The surface this nanobody covers on its target, a DUF4279 domain-containing protein from Bacillota, is a patch of β-strands and neighbouring loops that mixes hydrophobic, polar and charged side chains. All structures and binding effects described here are computed, not measured.

Target: MDNTNVLVDFRIIGDNYNIQEITDILLIKPSRYWKSGDDILQTGRKYDCTEWIFSTGYEETLDISTQIKKIKSIFLEKSNQLVSLREKYNLKYCIEIVIKIENNAVPAIYLDSEIINFAAIIGATFDFDTYINF

Starting nanobody: QVQLVESGGGLVQPGGSLRLSCAASRSSFSVLDFGWYRQAPGKERESVASHDRKGKIYYADSVKGRFTISRDNAKNTVYLQMNSLKPEDTAVYYCTTLDPFTGEESWGQGTQVTVSS

Predicted starting complex, target first:
Amino acid sequence: MDNTNVLVDFRIIGDNYNIQEITDILLIKPSRYWKSGDDILQTGRKYDCTEWIFSTGYEETLDISTQIKKIKSIFLEKSNQLVSLREKYNLKYCIEIVIKIENNAVPAIYLDSEIINFAAIIGATFDFDTYINF
Amino acid sequence: QVQLVESGGGLVQPGGSLRLSCAASRSSFSVLDFGWYRQAPGKERESVASHDRKGKIYYADSVKGRFTISRDNAKNTVYLQMNSLKPEDTAVYYCTTLDPFTGEESWGQGTQVTVSS
């Protein structure tokens, strides 16, 4: 029987920017990436933007904060680099929270002031994607 | 890994119909993107139809108006209704899934569709 899982992504979105440059400046290896023009699996279509993605992967939890803590531990100290990169390349940042709800067990959804302030500094959005499995 | 089991393939005359089914493991079903691919002998595998987790549907031009993809989250099943079948639709049809957040793919073993008189 599966239990409620949470995944948190930090996504860097832009047009035709250099994935390796992001990795080199941040000193963080992405979990996934694609470039504008790469094939989108399952569709025969192509990506229209470039994305660099660091993912926590799924973890069983009833509190999204446990996964957000991992993002904080890696990215909070990179605020200056992220601001500079956004300005240089007109990037968009997104913190994406994916919640797979099992057995009606809804997790606590809490954003502390630290992650809120960080997102505001770098201009990031939060995107909540919730999926209910019956 | 999601386990996928296809069914519904077979031999049919031109102009006929078949309905393919693909049953998936119950876990993670609603988060998944689904697709149908086909591969004819000596040809590259091609996307036929897809149904993403948000309900967006795509069809290859060669099947538009003849094929319909659908999903039933309660039954963890994806369907491909194939109408007005042509000899060029002859292929092994594969059900596929993608977790769009991890990039993890799963593929069924395939089911043969043969359209001939």

Numbering runs sequentially along each chain, not by an antibody scheme. Swapped residues are always the binder's, and the partners they touch are the target's. Each round modifies the best design so far, the incumbent, and is judged against it.

Problem: CDR1's Ser30 hydrogen-bonds to target Asn133 and the backbone of Ile132. What does Ser30→Thr do?

Solution: The variant is predicted to bind better and becomes the incumbent. Thr30 still bonds to Asn133 and now leans on Tyr131, while binder Phe29 gains a backbone bond to Asn133. Threonine probably helps by adding a methyl group without giving up the hydroxyl.

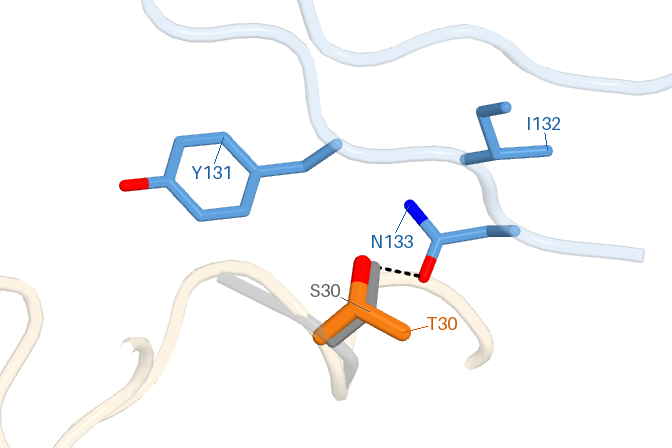
Ser30→Thr beside target Tyr131, Ile132 and Asn133, with the old side chain gray, the new one orange and target residues blue. Only one of the repeated predictions is pictured each time, with dashes for its possible hydrogen bonds; the description keeps to bonds found in a majority of the models.

Problem: CDR2's Asp52 has no lasting partner, and CDR3's Gly103 only grazes Arg32. How does Asp52→Glu/Gly103→Gln fare?

Solution: Computed binding is about level, so the incumbent stays. Glu52 forms a salt bridge with Arg45 and Gln103 rests against Arg32. The costs of ordering long, flexible side chains may offset these contacts.

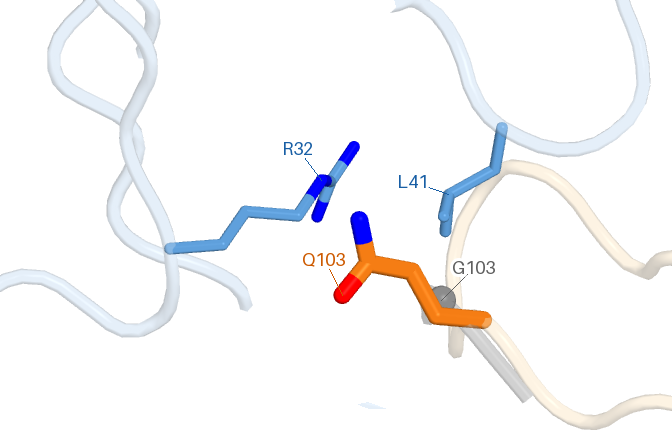
Gly103→Gln with target Arg32 and Leu41.

Problem: Binder Tyr58, in CDR2, lies on the loop of Thr43, Gly44 and Arg45, while CDR3's Thr102 touches the target's own Tyr58. What follows from Tyr58→Met/Thr102→Arg?

Solution: Computed binding falls sharply, and the nanobody cannot be placed reliably. Either losing a flat ring or putting a long cation near target Arg32 and Lys100 could be responsible.

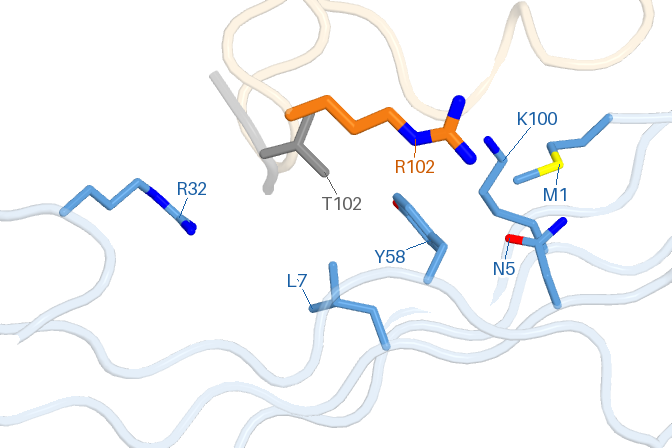
Thr102→Arg with target Leu7, Arg32, Tyr58 and Lys100.

Problem: Thr30 contacts Tyr131 and Asn133, and binder Tyr58 covers Thr43 to Arg45. What happens with Thr30→Ser/Tyr58→Phe?

Solution: This pair is predicted to bind worse. Phe58 keeps the loop contacts, but Ser30 retains just one bond to Asn133. Binder Phe29 loses its bond there, and binder Lys54 its salt bridge to Asp129. Undoing the first round probably contributes, though the missing tyrosine hydroxyl may too.

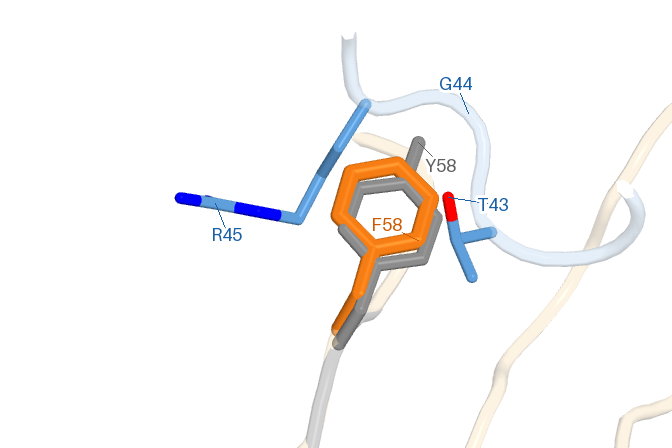
Binder Tyr58→Phe with target Thr43, Gly44 and Arg45.

Problem: CDR3's Leu98 skims Leu41 and Gln42, Gly103 skims Arg32, and Asp52 lacks a steady partner. What about Asp52→Glu/Leu98→Val/Gly103→Gln?

Solution: Computed binding goes up, and all three swaps carry forward. Glu52 pairs with Arg45, binder Val98 settles on Gln42, and Gln103 meets Arg32 and Leu41. Binder Glu105 also comes to rest on Gln42. Since the other two swaps were neutral together, valine makes the difference in this setting, perhaps because its shorter side chain seats CDR3 more snugly.

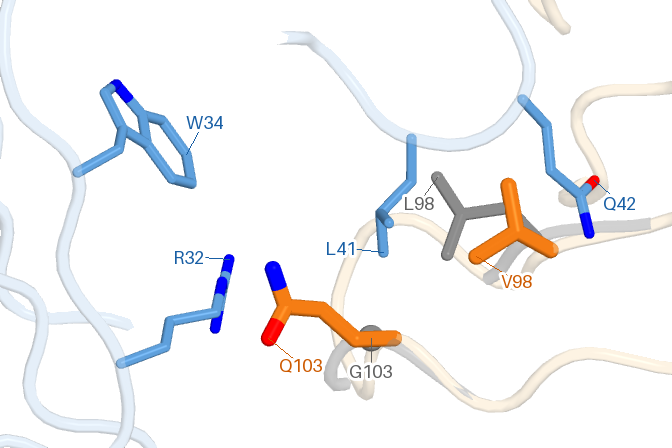
Leu98→Val and Gly103→Gln with target Arg32, Trp34, Leu41 and Gln42.

Problem: Phe29 bonds to Asn133 through its backbone. In CDR3, Pro100 brushes Arg32 and Glu105 hydrogen-bonds to Gln42. Where does Phe29→Ile/Pro100→Leu/Glu105→Val lead?

Solution: The design is predicted to bind worse. Leu100 touches Leu41 and makes a backbone bond to Arg32, but Val105 hardly reaches Gln42. Ile29 loses contact, and binder Thr30 drops bonds to Ile132 and Asn133. A displaced CDR1 is a plausible cause, though no single swap can be blamed.

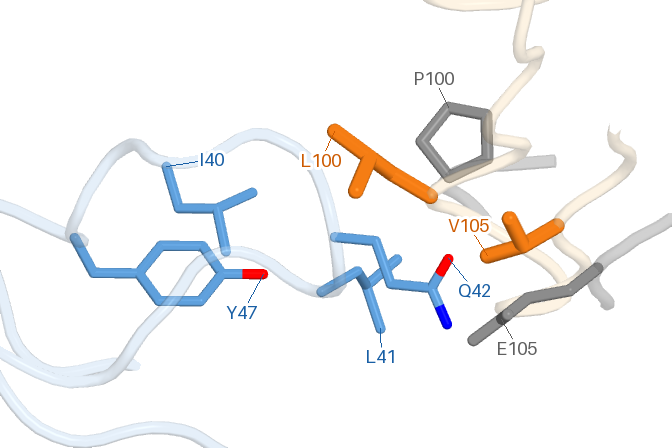
Pro100→Leu and Glu105→Val with target Ile40, Leu41, Gln42 and Tyr47.

Problem: Thr30 holds Tyr131 to Asn133, Glu52 pairs with Arg45, and CDR2's Arg53 both lies against Tyr131 and hydrogen-bonds to it. What comes of Thr30→Asn/Glu52→Asp/Arg53→Ile?

Solution: Computed binding goes down steeply. Asn30 makes only glancing contact, Asp52 has no steady partner, and Ile53 touches Tyr131 without a hydrogen bond. The links from binder Phe29 to Asn133 and Lys54 to Asp129 also vanish. Losing so many polar contacts along one strand probably explains much of the drop.

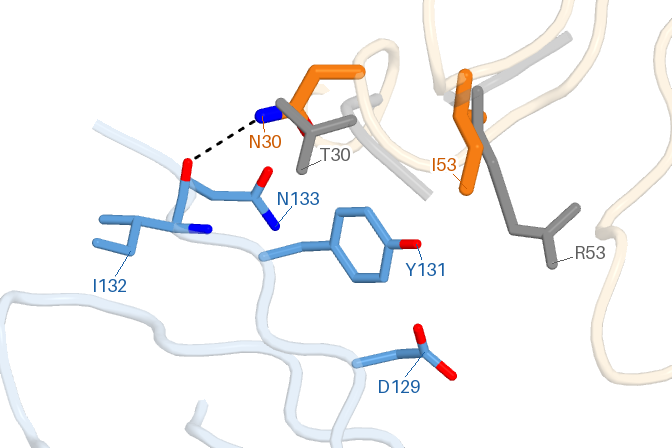
Thr30→Asn and Arg53→Ile with target Asp129, Tyr131, Ile132 and Asn133.

Problem: In CDR3, Asp99 hydrogen-bonds to target Tyr58. Phe101 sits on target Leu7, Val98 and Tyr131, its backbone bonded to Arg32. How does Asp99→Ser/Phe101→Leu compare?

Solution: It is predicted to bind far worse, with no trustworthy model of the complex. Leucine may cover the hydrophobic patch less fully than a ring, and serine may fall short of the tyrosine.

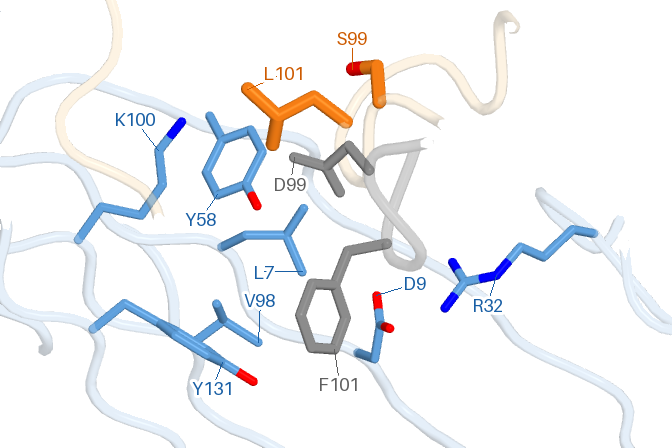
Asp99→Ser and Phe101→Leu laid onto the incumbent's pose, with target Leu7, Arg32, Tyr58, Val98 and Tyr131.

Problem: Thr30 bonds to Ile132 and Asn133, CDR2's Lys54 pairs with Asp129, and Phe101 covers the hydrophobic patch. What is the effect of Thr30→Tyr/Lys54→Ile/Phe101→His?

Solution: Computed binding plunges, and the arrangement of the chains becomes uncertain. The swaps add bulk in CDR1, remove a charge pair and put a polar ring on a greasy surface. Any of these could hurt.

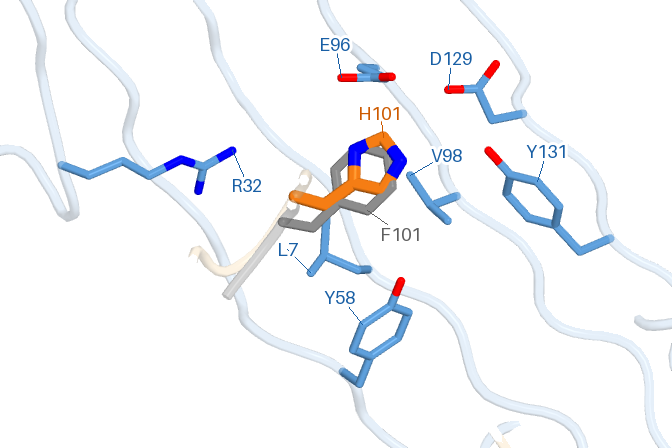
Phe101→His with target Leu7, Glu96, Val98, Asp129 and Tyr131.

Problem: Glu52 forms a salt bridge with Arg45, and Glu105 lies against Gln42 and hydrogen-bonds to it. What does Glu52→Asp/Glu105→Val bring?

Solution: The result is predicted to bind better and takes over as incumbent. Asp52 now manages the salt bridge, and Val105 rests on Gln42. Valine may be cheaper to bury than a charge, or aspartate may hold Arg45 with less flexibility. Both swaps have also appeared in less successful combinations, so context matters and neither earns sole credit.

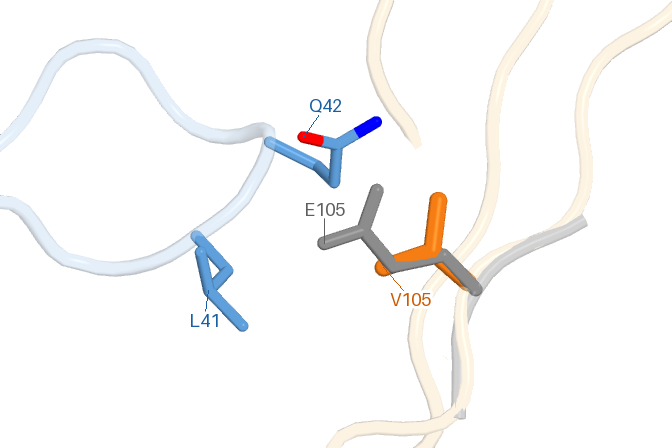
Glu105→Val with target Leu41 and Gln42.

Problem: CDR1's Val31 nestles against Lys100 and Tyr131, Lys54 pairs with Asp129, and CDR2's Lys56 touches the like-charged Arg45. How does Val31→Ser/Lys54→Asp/Lys56→Tyr turn out?

Solution: Predicted binding is much worse, and no dependable pose emerges. Any relief of repulsion at Arg45 is presumably outweighed by losing valine's hydrophobic contact, by facing Asp129 with another acid, or by tyrosine's bulk.

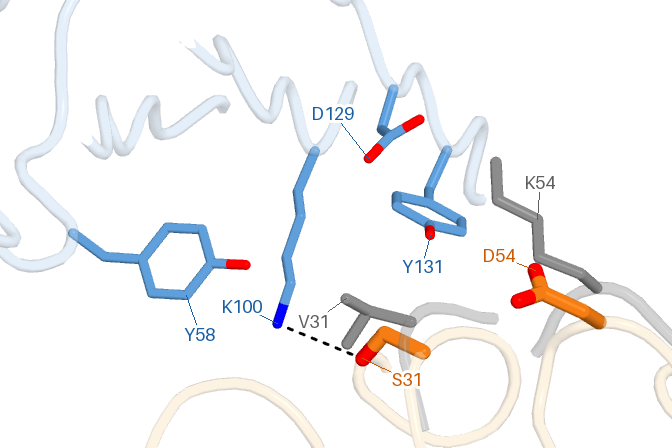
Val31→Ser and Lys54→Asp with target Tyr58, Lys100, Asp129 and Tyr131.

Problem: CDR1's Ser28 hydrogen-bonds to Glu102, Val31 touches Lys100 and Tyr131, and CDR3's Thr96 bonds to Gln42. What results from Ser28→Asp/Val31→Trp/Thr96→Tyr?

Solution: Computed binding drops a long way. Trp31 keeps valine's partners, but Asp28 leaves Glu102 and Tyr96 scarcely meets Gln42. Binder residues 29 and 30 lose bonds to Ile132 and Asn133, while framework Tyr37 and Ser47 gain bonds to the target's loop backbone. The large rings may shift the nanobody, and Glu102 may repel the new acid.

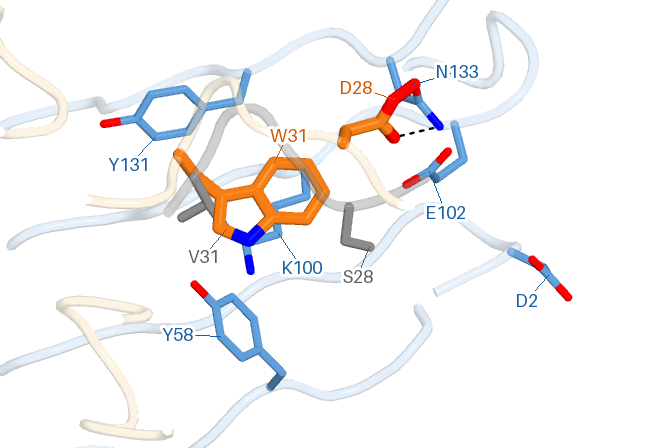
Val31→Trp and Ser28→Asp with target Lys100, Glu102, Tyr131 and Asn133.

Problem: Thr30 bonds to Ile132 and Asn133, binder Val98 contacts Leu41 and Gln42, and Val105 rests on Gln42. What happens with Thr30→Ser/Val98→Leu/Val105→Asp?

Solution: This variant is predicted to bind far worse. Ser30 loses the backbone bond to Asn133, Leu98 and binder Gln103 both leave Leu41, and Asp105 hydrogen-bonds to Gln42. Two swaps reverse earlier gains and the third restores an acid, so several costs probably add up.

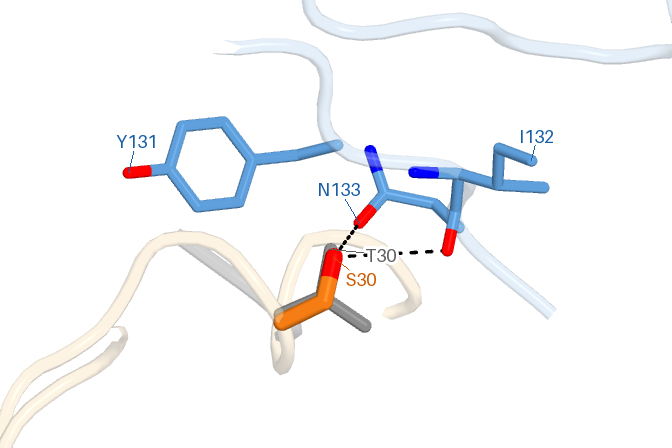
Thr30→Ser with target Tyr131, Ile132 and Asn133.

Problem: Phe29 makes a backbone bond to Asn133, and Phe101 lies on target Leu7, Val98 and Tyr131. How does Phe29→Pro/Phe101→Met fare?

Solution: Computed binding goes down heavily, leaving the binder's position unresolved. Proline lacks a backbone NH and may distort CDR1, while flexible methionine may be a poor substitute for a flat ring.

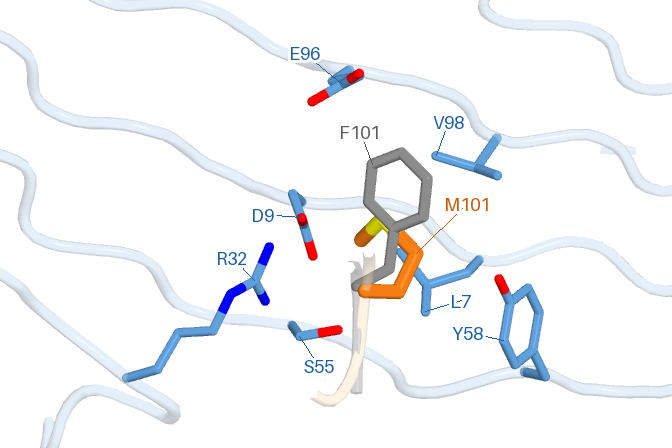
Phe101→Met laid onto the incumbent's pose, with target Leu7, Arg32, Tyr58, Glu96 and Val98.

Problem: Val105 rests on Gln42. What does Val105→Arg do by itself?

Solution: It is predicted to bind worse. Arg105 lies on Leu41 instead, and binder Ser50, Asp52 and Thr96 lose contacts with Thr43, Arg45 and Gln42, respectively. The long cation seems to disturb the fit along this whole loop.

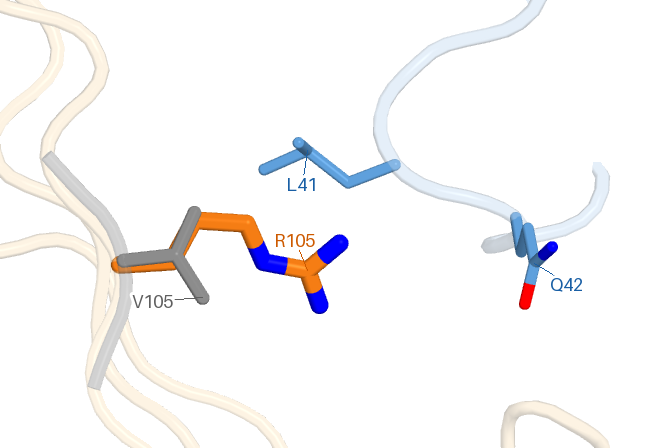
Val105→Arg with target Leu41 and Gln42.

Problem: Val31 touches Lys100 and Tyr131, and CDR2's Ser50 sits against Thr43, bonding to its backbone. What follows from Val31→Ile/Ser50→Tyr?

Solution: Computed binding falls a great deal, with no convincing docked structure. Tyrosine may not fit where serine lay so close to the loop, although isoleucine's extra carbon cannot be cleared of blame.

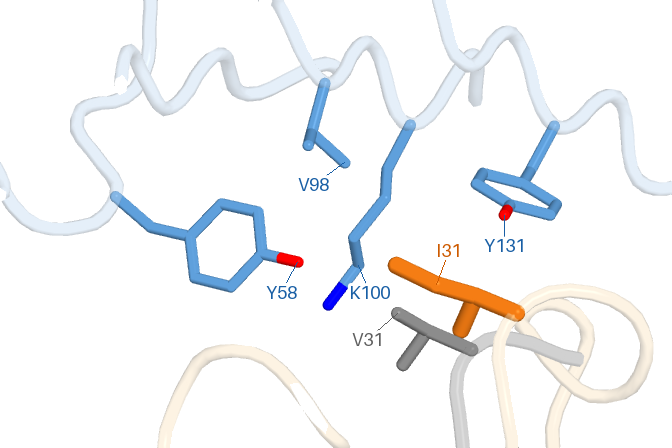
Val31→Ile with target Tyr58, Val98, Lys100 and Tyr131.

Problem: Phe101 covers target Leu7, Val98 and Tyr131, with a backbone bond to Arg32. What about Phe101→Glu alone?

Solution: The design is predicted to bind worse. Glu101 gains a salt bridge with Arg32 but abandons target Val98 and Tyr131 and approaches the acidic Asp9 and Glu96. CDR1 also loses bonds to Ile132 and Asn133. The new charge pair apparently cannot repay the repulsion and lost hydrophobic contact.

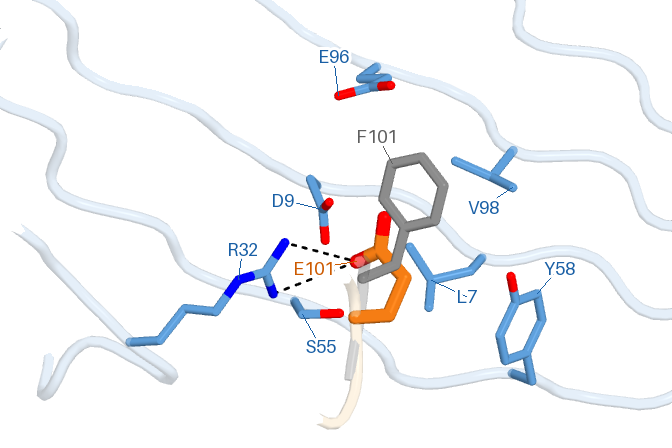
Phe101→Glu with target Leu7, Asp9, Arg32, Tyr58, Glu96 and Val98.

Problem: Pro100 only brushes Arg32. What is the effect of Pro100→Asp?

Solution: Computed binding goes down, even though Asp100 hydrogen-bonds to Tyr47 and, through its backbone, to Arg32. The contacts do not explain this. Proline may matter mainly by stiffening CDR3.

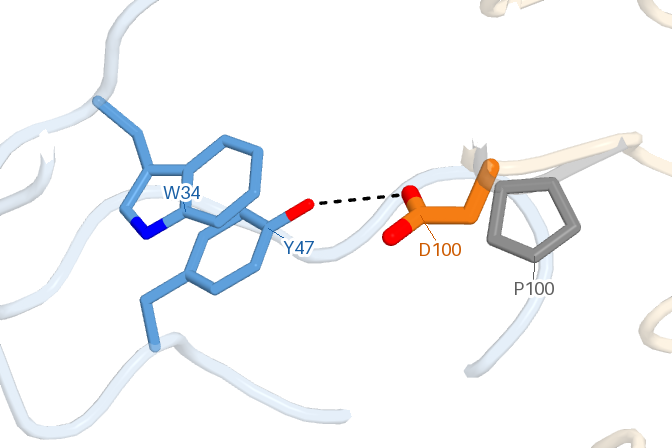
Pro100→Asp with target Trp34 and Tyr47.

The best design overall comes from the tenth round. It carries Ser30→Thr/Leu98→Val/Gly103→Gln/Glu105→Val, with position 52 back at aspartate, and is predicted to bind far better than the start, in a confidently modelled complex.

Final nanobody: QVQLVESGGGLVQPGGSLRLSCAASRSSFTVLDFGWYRQAPGKERESVASHDRKGKIYYADSVKGRFTISRDNAKNTVYLQMNSLKPEDTAVYYCTTVDPFTQEVSWGQGTQVTVSS

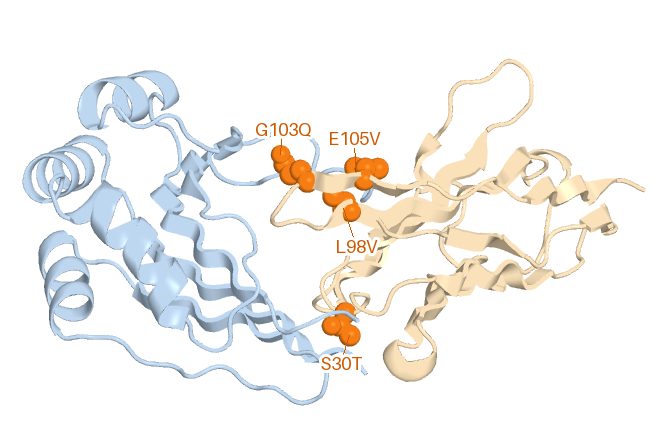
The final complex, with the target pale blue, the binder pale orange and side chains that differ from the start as orange spheres.

On the target's strands, the predictions favor phenylalanine at binder position 101, covering target Leu7, Val98 and Tyr131, and threonine at 30, bonding to Ile132 and Asn133. The best design also keeps binder Val31 and Arg53 against Tyr131 and Lys54 opposite Asp129, though these were only changed alongside other residues.

Along the target loop from Leu41 to Arg45, the predictions favor compact side chains: valine at binder positions 98 and 105, with Thr96 and Ser50 supplying hydrogen bonds. An acid at binder 52 pairs with Arg45, a ring at 58 lies over the loop, and Gln103 reaches both Leu41 and Arg32. Proline is preferred at binder 100 despite touching little.

The models argue against an acid at binder 100 or 101 and arginine at 105. Less certainly, since the swaps came in groups, they discourage large rings at 30, 31, 50 and 96 and changes that loosen CDR1 from Asn133. An added hydrogen bond or salt bridge is no assurance of better predicted binding.